The target is a DUF192 domain-containing protein, with this sequence: MDAPPVLPLPQQLPLTAQWCIKPQLCIALEVAQSAEQQRLGLMQRPPLPPLRGMWFPFKNPRPLRFWMLNTLAPLDMIFVLGKTVVAIQPRVPVCPGLPCPSYGPRQLADGVVELAAGEAERLGIRAGDAVKISTVP

The starting binder is a nanobody, numbered sequentially along its chain: EVQLVESGGGLVQPGGSLRLSCAASDYTFRTYFFGWYRQAPGKGREFVAAILFDGRTNYADSVKGRFTISRDNSKNTVYLQMNSLRAEDTAVYYCAAHPYRLASDSYWGQGTQVTVSS

Predicted complex (target, then binder):
Amino acid sequence: MDAPPVLPLPQQLPLTAQWCIKPQLCIALEVAQSAEQQRLGLMQRPPLPPLRGMWFPFKNPRPLRFWMLNTLAPLDMIFVLGKTVVAIQPRVPVCPGLPCPSYGPRQLADGVVELAAGEAERLGIRAGDAVKISTVP
Amino acid sequence: EVQLVESGGGLVQPGGSLRLSCAASDYTFRTYFFGWYRQAPGKGREFVAAILFDGRTNYADSVKGRFTISRDNSKNTVYLQMNSLRAEDTAVYYCAAHPYRLASDSYWGQGTQVTVSS
């Protein structure tokens, strides 16, 4: 009588934010605002295009550990605290099944930006950089 | 409030069977995927089995063919059927509820003791 496990569909969120690393060079961001959106993230998504990412804001700083279970493409993980990049985990590989390694800074973080693997390096994003994320109409 | 309630541990002879249960709230059961882990005295926690949200299962090599992870959606419960038990299976068994991307938001049960002894 058991229904099979509900397989969540990959989510596609509107591009409602941006991070301009230079005045004319902006990363368009999907925003994972709700707890459910944050749990799903970029799972089951094909590789993101350049200058595209997902922003995970958290109300309060907390220990954050992400993993790559159920992902289809490697990602750069950019951890943020107080509008500053505190750590970057570049080119994180997909994880085919548990157990998966987890990634995160030793300090607290209040956000994560995920980009296609290699984009942080290509765009020159480094620890200590300011994170200027704004809403886009 | 998310809580995981494990049960089903106990003392069993080698070759015997036990079924562990992990009950979760409806919200947790529907939005997390589950794994079983174990920890023997003086050793690190070891992965045992997982059931992914698409129904795929994965097992540690040491338990393949003997253990089966399953779920009952009507009871919001995940099971670990343990057959052909051996002394080296003795451990505290932990259920974990894992979010898809946020490992730090995983929930852990308090554990249930499994002892395999003559």

All structures and outcomes here are a model's predictions of the interface, not laboratory measurements.

How does the binder mutant Ala50Lys/Leu102Tyr compare with the starting design? It scores far below it. In the start, Ala50 of CDR2 rests against the target's Leu98, and Leu102 of CDR3 sits among the target's Gln38, Phe58 and Phe66. The mutant cannot be placed reliably on the target, so there are no new contacts to inspect. A long, charged lysine beside a leucine could be costly, as could a bulkier ring at 102.

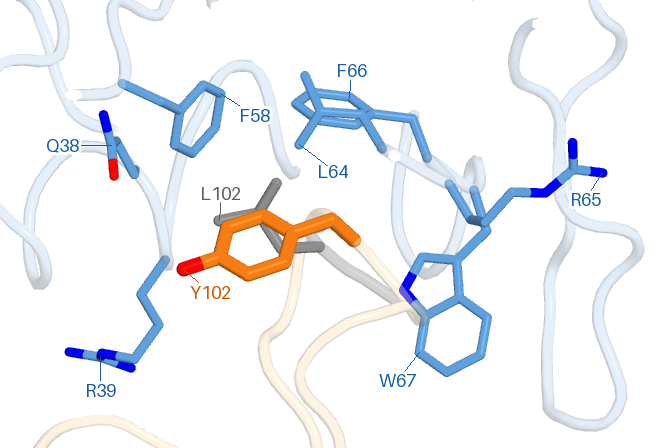
Leu102Tyr near the target's Gln38, Phe58 and Phe66, with the old side chain gray, the new one orange and target residues blue. Throughout, dashed lines are the polar contacts of just the one model drawn; a bond that most other predictions lack is treated as absent in the text.

What happens with Tyr100Gly/Leu102Tyr? The calculation strongly disfavors it. Glycine keeps the backbone hydrogen bond from CDR3 position 100 to the target's Trp67, but has no side chain to cover the target's Leu40 and Met43. Tyr102 reaches the target's Arg39 while losing Phe58, and the binder's Pro99 loses its own backbone bond to Trp67. Removing a ring and loosening the loop probably both hurt, though the tyrosine may share the blame.

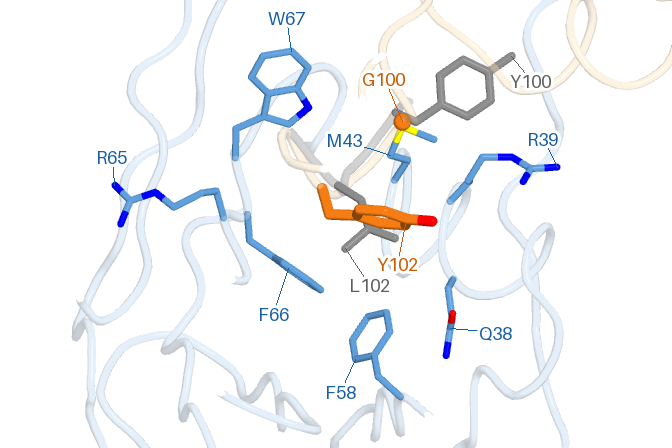
Tyr100Gly/Leu102Tyr with the target's Gln38, Arg39, Met43, Phe58, Phe66 and Trp67.

How does Leu102Phe/Asp105His fare? It scores below the start. Phe102 keeps the leucine's partners and adds the target's Arg39. Farther along CDR3, however, His105 merely touches the target's Arg62, where aspartate made a salt bridge, and the binder's Ser104 lets go of the target's Pro63 and Leu64. Losing the charge pair is a plausible cost.

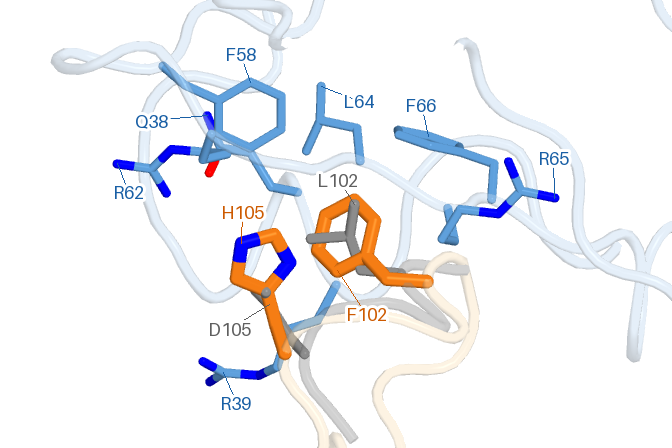
Leu102Phe/Asp105His with the target's Gln38, Arg39, Phe58, Arg62 and Phe66.

What does Phe53His/Leu102Ile do? It is expected to enhance affinity, and both edits enter the running best. In CDR2, Phe53 lay against the target's Leu7 and Pro8, whereas the more polar His53 touches Leu9. Ile102 meets the same target residues as leucine: Gln38, Phe58 and Phe66. Its branched shape may fit this largely hydrophobic site better, but the contacts do not clearly explain the gain.

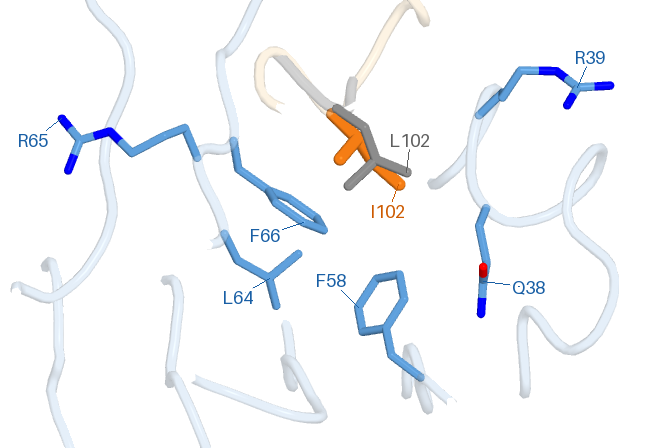
Leu102Ile with the target's Gln38, Phe58 and Phe66.

Where does Leu52Thr/Pro99Gln land? Far below the running best. Leu52 only grazed the target's Leu69 and Asn70, and the shorter threonine has no lasting partner. Gln99 keeps the backbone bond to the target's Trp67 but loses proline's packing against Arg39. In CDR1, the binder's Thr31 and Tyr32 also lose their hydrogen bonds to that arginine. The rigid proline may help keep both loops in position.

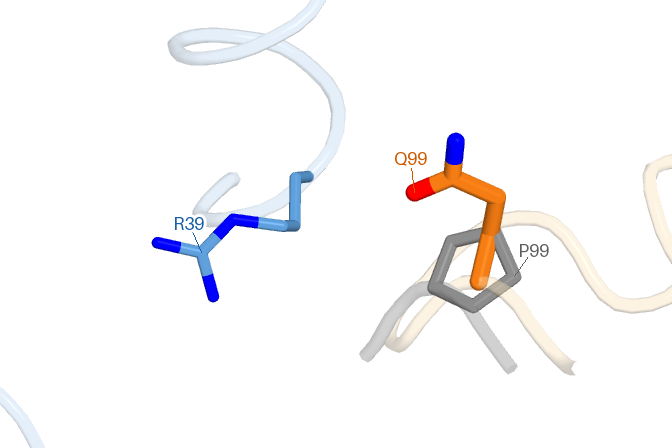
Pro99Gln beside the target's Arg39.

What is the outcome of Thr31Ser/Ser104Tyr? It is heavily disfavored by the calculation, which finds no dependable binding arrangement. Thr31 had touched the target's Glu36 and hydrogen-bonded to Arg39. Ser104 had nestled against the target's Leu64 and Arg65, bonding to the backbone of Pro63 and Arg65. Serine at 31 removes only a methyl group, so a large ring in the close quarters at 104 seems the likelier cause.

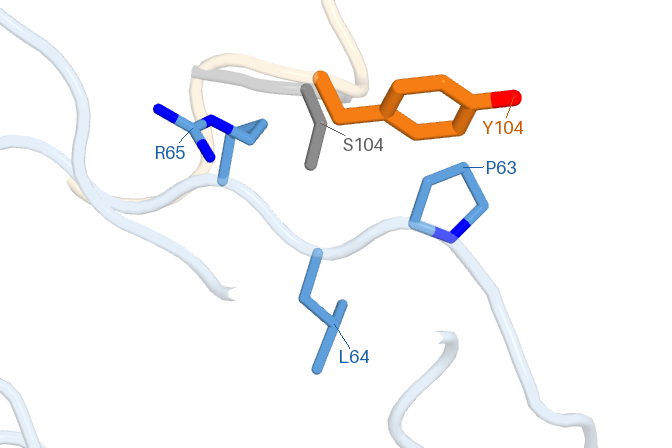
Ser104Tyr with the target's Pro63, Leu64 and Arg65.

How is Tyr100Phe/Ser104Gly judged? It is expected to reduce affinity. Phe100 retains the tyrosine's contacts and adds the target's Pro8 and Leu40. Gly104 preserves the backbone pairing with the target's Arg65, but loses serine's other hydrogen bonds and its packing on Leu64 and Arg65. This suggests that a small hydroxyl-bearing side chain is useful at 104, although the edit at 100 could also contribute.

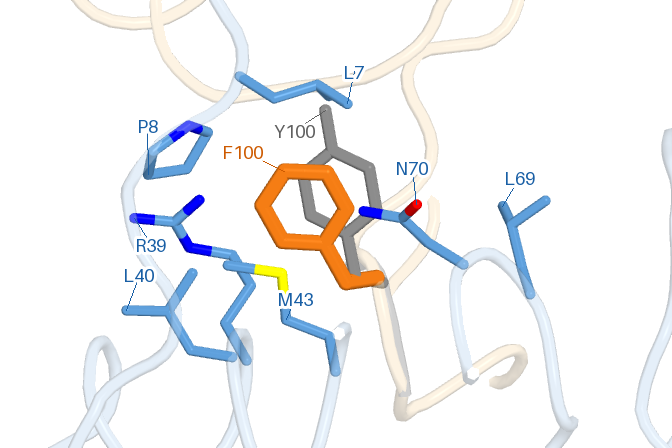
Tyr100Phe with the target's Pro8, Arg39, Leu40, Met43 and Asn70.

What follows from Tyr32Ile/Asp54Glu? It scores about level with the running best, and neither edit is kept. Ile32 in CDR1 still leans on the target's Arg39 but cannot hydrogen-bond to it. In CDR2, Asp54 only brushed the target's Val6, while the longer glutamate lies along Pro5, Val6 and Leu7. Meanwhile, the binder's Ala50 and Asn58 lose hold of the target's Leu98. Gains and losses may simply cancel.

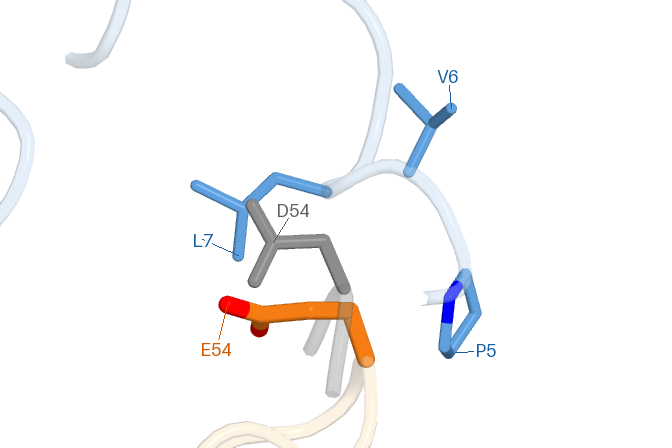
Asp54Glu with the target's Pro5, Val6 and Leu7.

What does the calculation make of Ile102Asn/Asp105Tyr? It puts this mutant far below the running best and gives no trustworthy model of the complex. Asparagine brings a polar amide to a site lined by the target's Phe58 and Phe66, and tyrosine removes the charge that paired with the target's Arg62. Either could undermine the grip of CDR3.

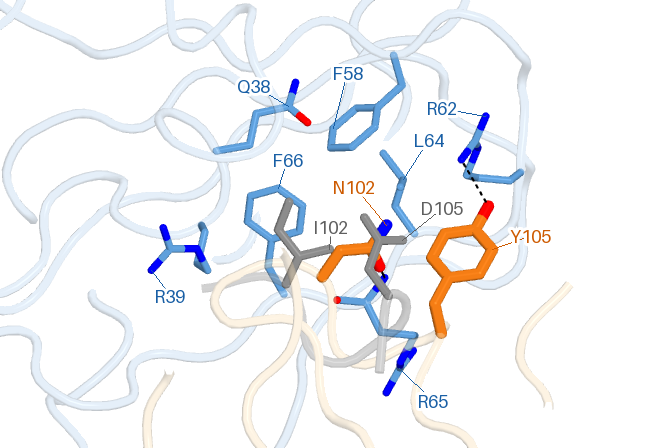
Ile102Asn/Asp105Tyr with the target's Gln38, Phe58, Arg62 and Phe66.

How does Thr31Arg/Leu52Met perform? It is favored by the calculation and becomes the running best, carrying both edits forward. Arg31 gives up threonine's contact with the target's Glu36, lies against Val6 and Arg39, and bonds to Arg39 through its backbone, despite the nearby like charge. Flexible Met52 reaches the target's Gly97 and Leu98, where leucine had only glancing contacts with Leu69 and Asn70. The binder's Arg30 now pairs backbones with the target's Val6, and its Tyr27 bonds to Glu36. These additions apparently outweigh losses at the binder's Tyr32 and Phe33.

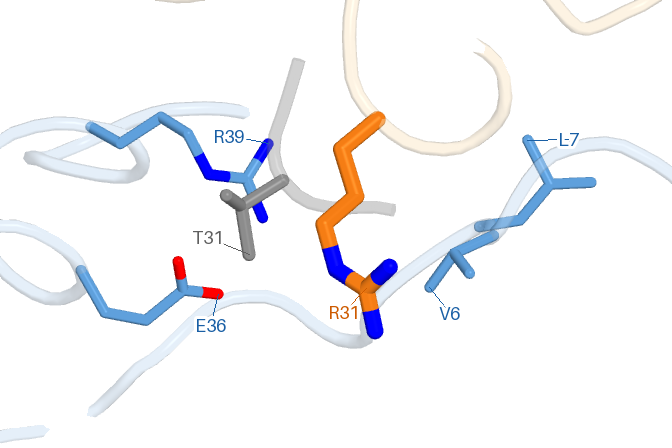
Thr31Arg with the target's Val6, Glu36 and Arg39.

What comes of Tyr100Phe/Ile102Met? It scores below the running best. Both new side chains keep their predecessors' partners, so local contacts do not explain the drop, though the binder's Arg30 and Arg31 stop packing against the target's Val6. Tyr100Phe has appeared in an unfavorable mutant before, hinting that the hydroxyl matters, but methionine may also fill its site less snugly than isoleucine.

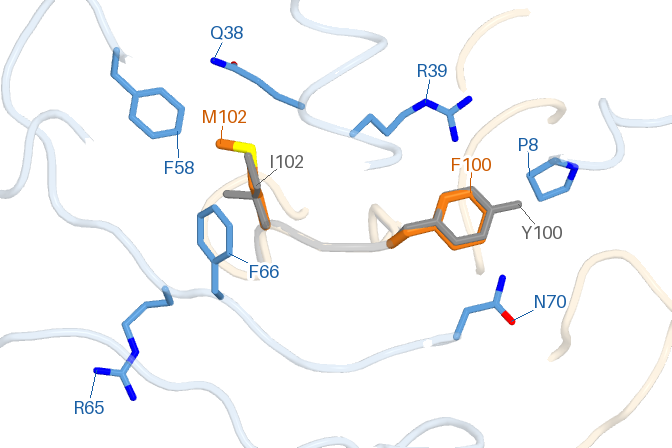
Tyr100Phe/Ile102Met with the target's Pro8, Gln38, Arg39, Phe58, Phe66 and Asn70.

What is the effect of Thr28Ile/Phe33Val, both in CDR1? The mutant is expected to enhance affinity, and both edits join the running best. Position 28 has no stable target partner before or after. Phe33 had been touching only the target's Leu69, whereas the smaller valine meets both Leu69 and Leu98. The binder's Tyr100 trades packing on the target's Arg39 for a backbone bond to it and reaches Leu69. A compact side chain may let the loops settle closer, although an indirect effect of Ile28 cannot be excluded.

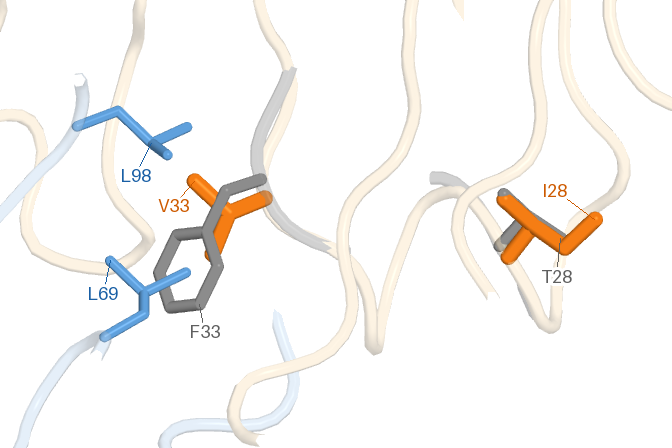
Thr28Ile/Phe33Val with the target's Leu69 and Leu98.

How does Arg31Leu/Ser104Pro turn out? It is expected to reduce affinity sharply. Leu31 stays with the target's Arg39 but loses Val6, and the binder's Arg30 comes away from the target's Ala3, Pro4 and Val6. Proline has neither a backbone NH nor a hydroxyl, and Pro104 touches the target's Arg65 without any of serine's hydrogen bonds. Both CDR1 and CDR3 thus appear less well anchored.

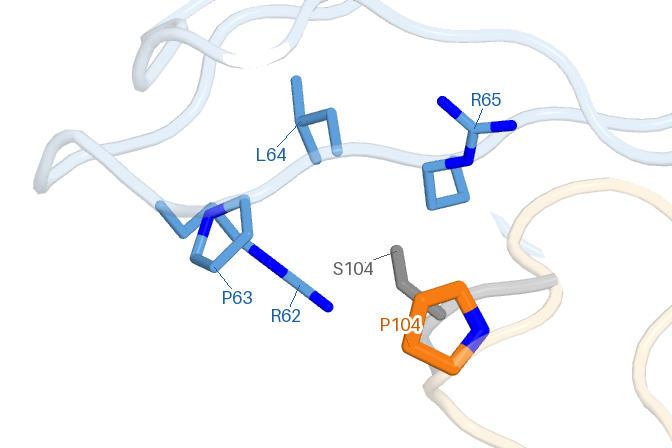
Ser104Pro with the target's Pro63, Leu64 and Arg65.

Where does Arg31Trp/Ala103Gly stand? The calculation disfavors it by a wide margin. Trp31 touches the target's Pro8 instead of Val6 and Arg39, and the binder's Arg30 again loses the target's N-terminal segment. Gly103 keeps its backbone pairing with the target's Arg65 but lacks the methyl group that packed against Arg65 and Trp67. The repeated loss at Arg30 suggests that Arg31 helps hold that segment in place, though glycine may add its own penalty.

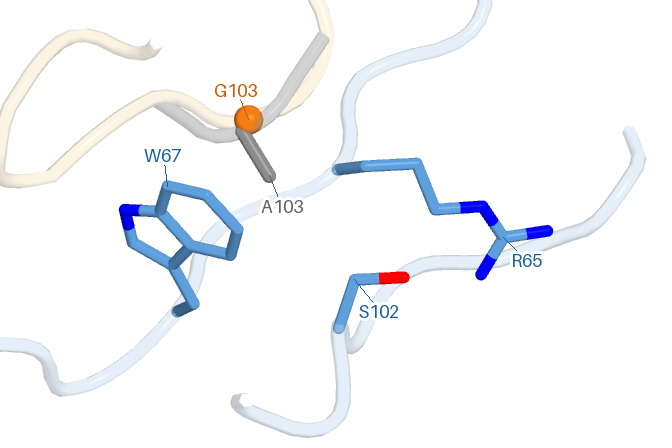
Ala103Gly with the target's Arg65 and Trp67.

What results from Arg56His/Arg101Lys? It scores roughly even with the running best, which stays unchanged. His56 in CDR2 loses arginine's hydrogen bond to the backbone of the target's Pro96. Lys101 in CDR3 preserves the salt bridge to the target's Glu114 and the bonds to Trp67, while exchanging contacts with Met43 and Thr71 for others, including Phe56 and Phe66. Either positive side chain seems able to serve here.

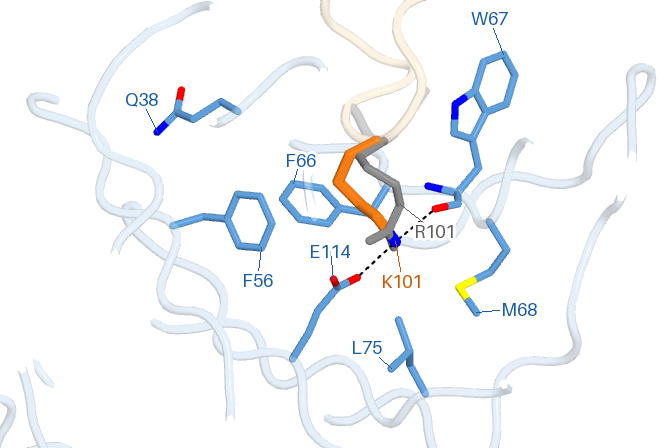
Arg101Lys with the target's Phe56, Phe66, Trp67 and Glu114.

The overall best carries Thr28Ile/Thr31Arg/Phe33Val/Leu52Met/Phe53His/Leu102Ile and scores far above the start, with a confidently predicted interface: EVQLVESGGGLVQPGGSLRLSCAASDYIFRRYVFGWYRQAPGKGREFVAAIMHDGRTNYADSVKGRFTISRDNSKNTVYLQMNSLRAEDTAVYYCAAHPYRIASDSYWGQGTQVTVSS

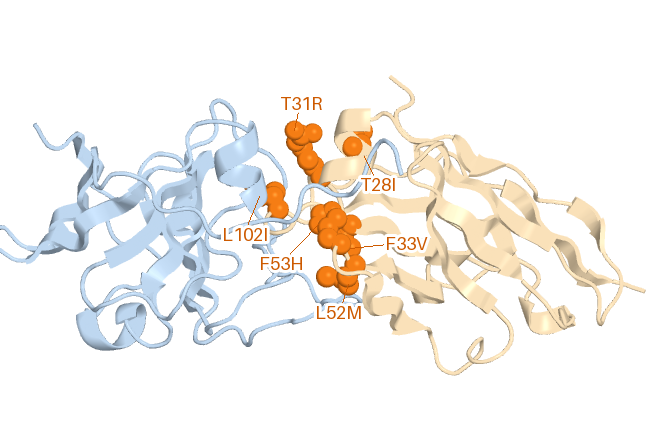
The whole final complex, with the target pale blue, the binder pale orange and side chains that differ from the start as orange spheres.

The predictions favor a binder whose CDR3 runs along the target's Arg65 to Trp67, making backbone hydrogen bonds. In that loop they favor proline at 99, tyrosine at 100 over the target's Leu40 and Met43, a positive charge at 101 for Glu114, and isoleucine at 102 against Phe58 and Phe66. Small alanine and serine suit binder positions 103 and 104, with aspartate at 105 facing the target's Arg62.

Around this core, the calculation favors arginine at binder position 31, beside the target's Val6 and Arg39, compact valine at 33 against Leu69 and Leu98, and methionine at 52 near Gly97. Since edits came in pairs, these individual preferences remain inferences. The predictions argue against glycine at binder positions 100, 103 or 104, aromatic or polar side chains at 102, bulk or proline at 104, lysine at 50, and losing the negative charge at 105.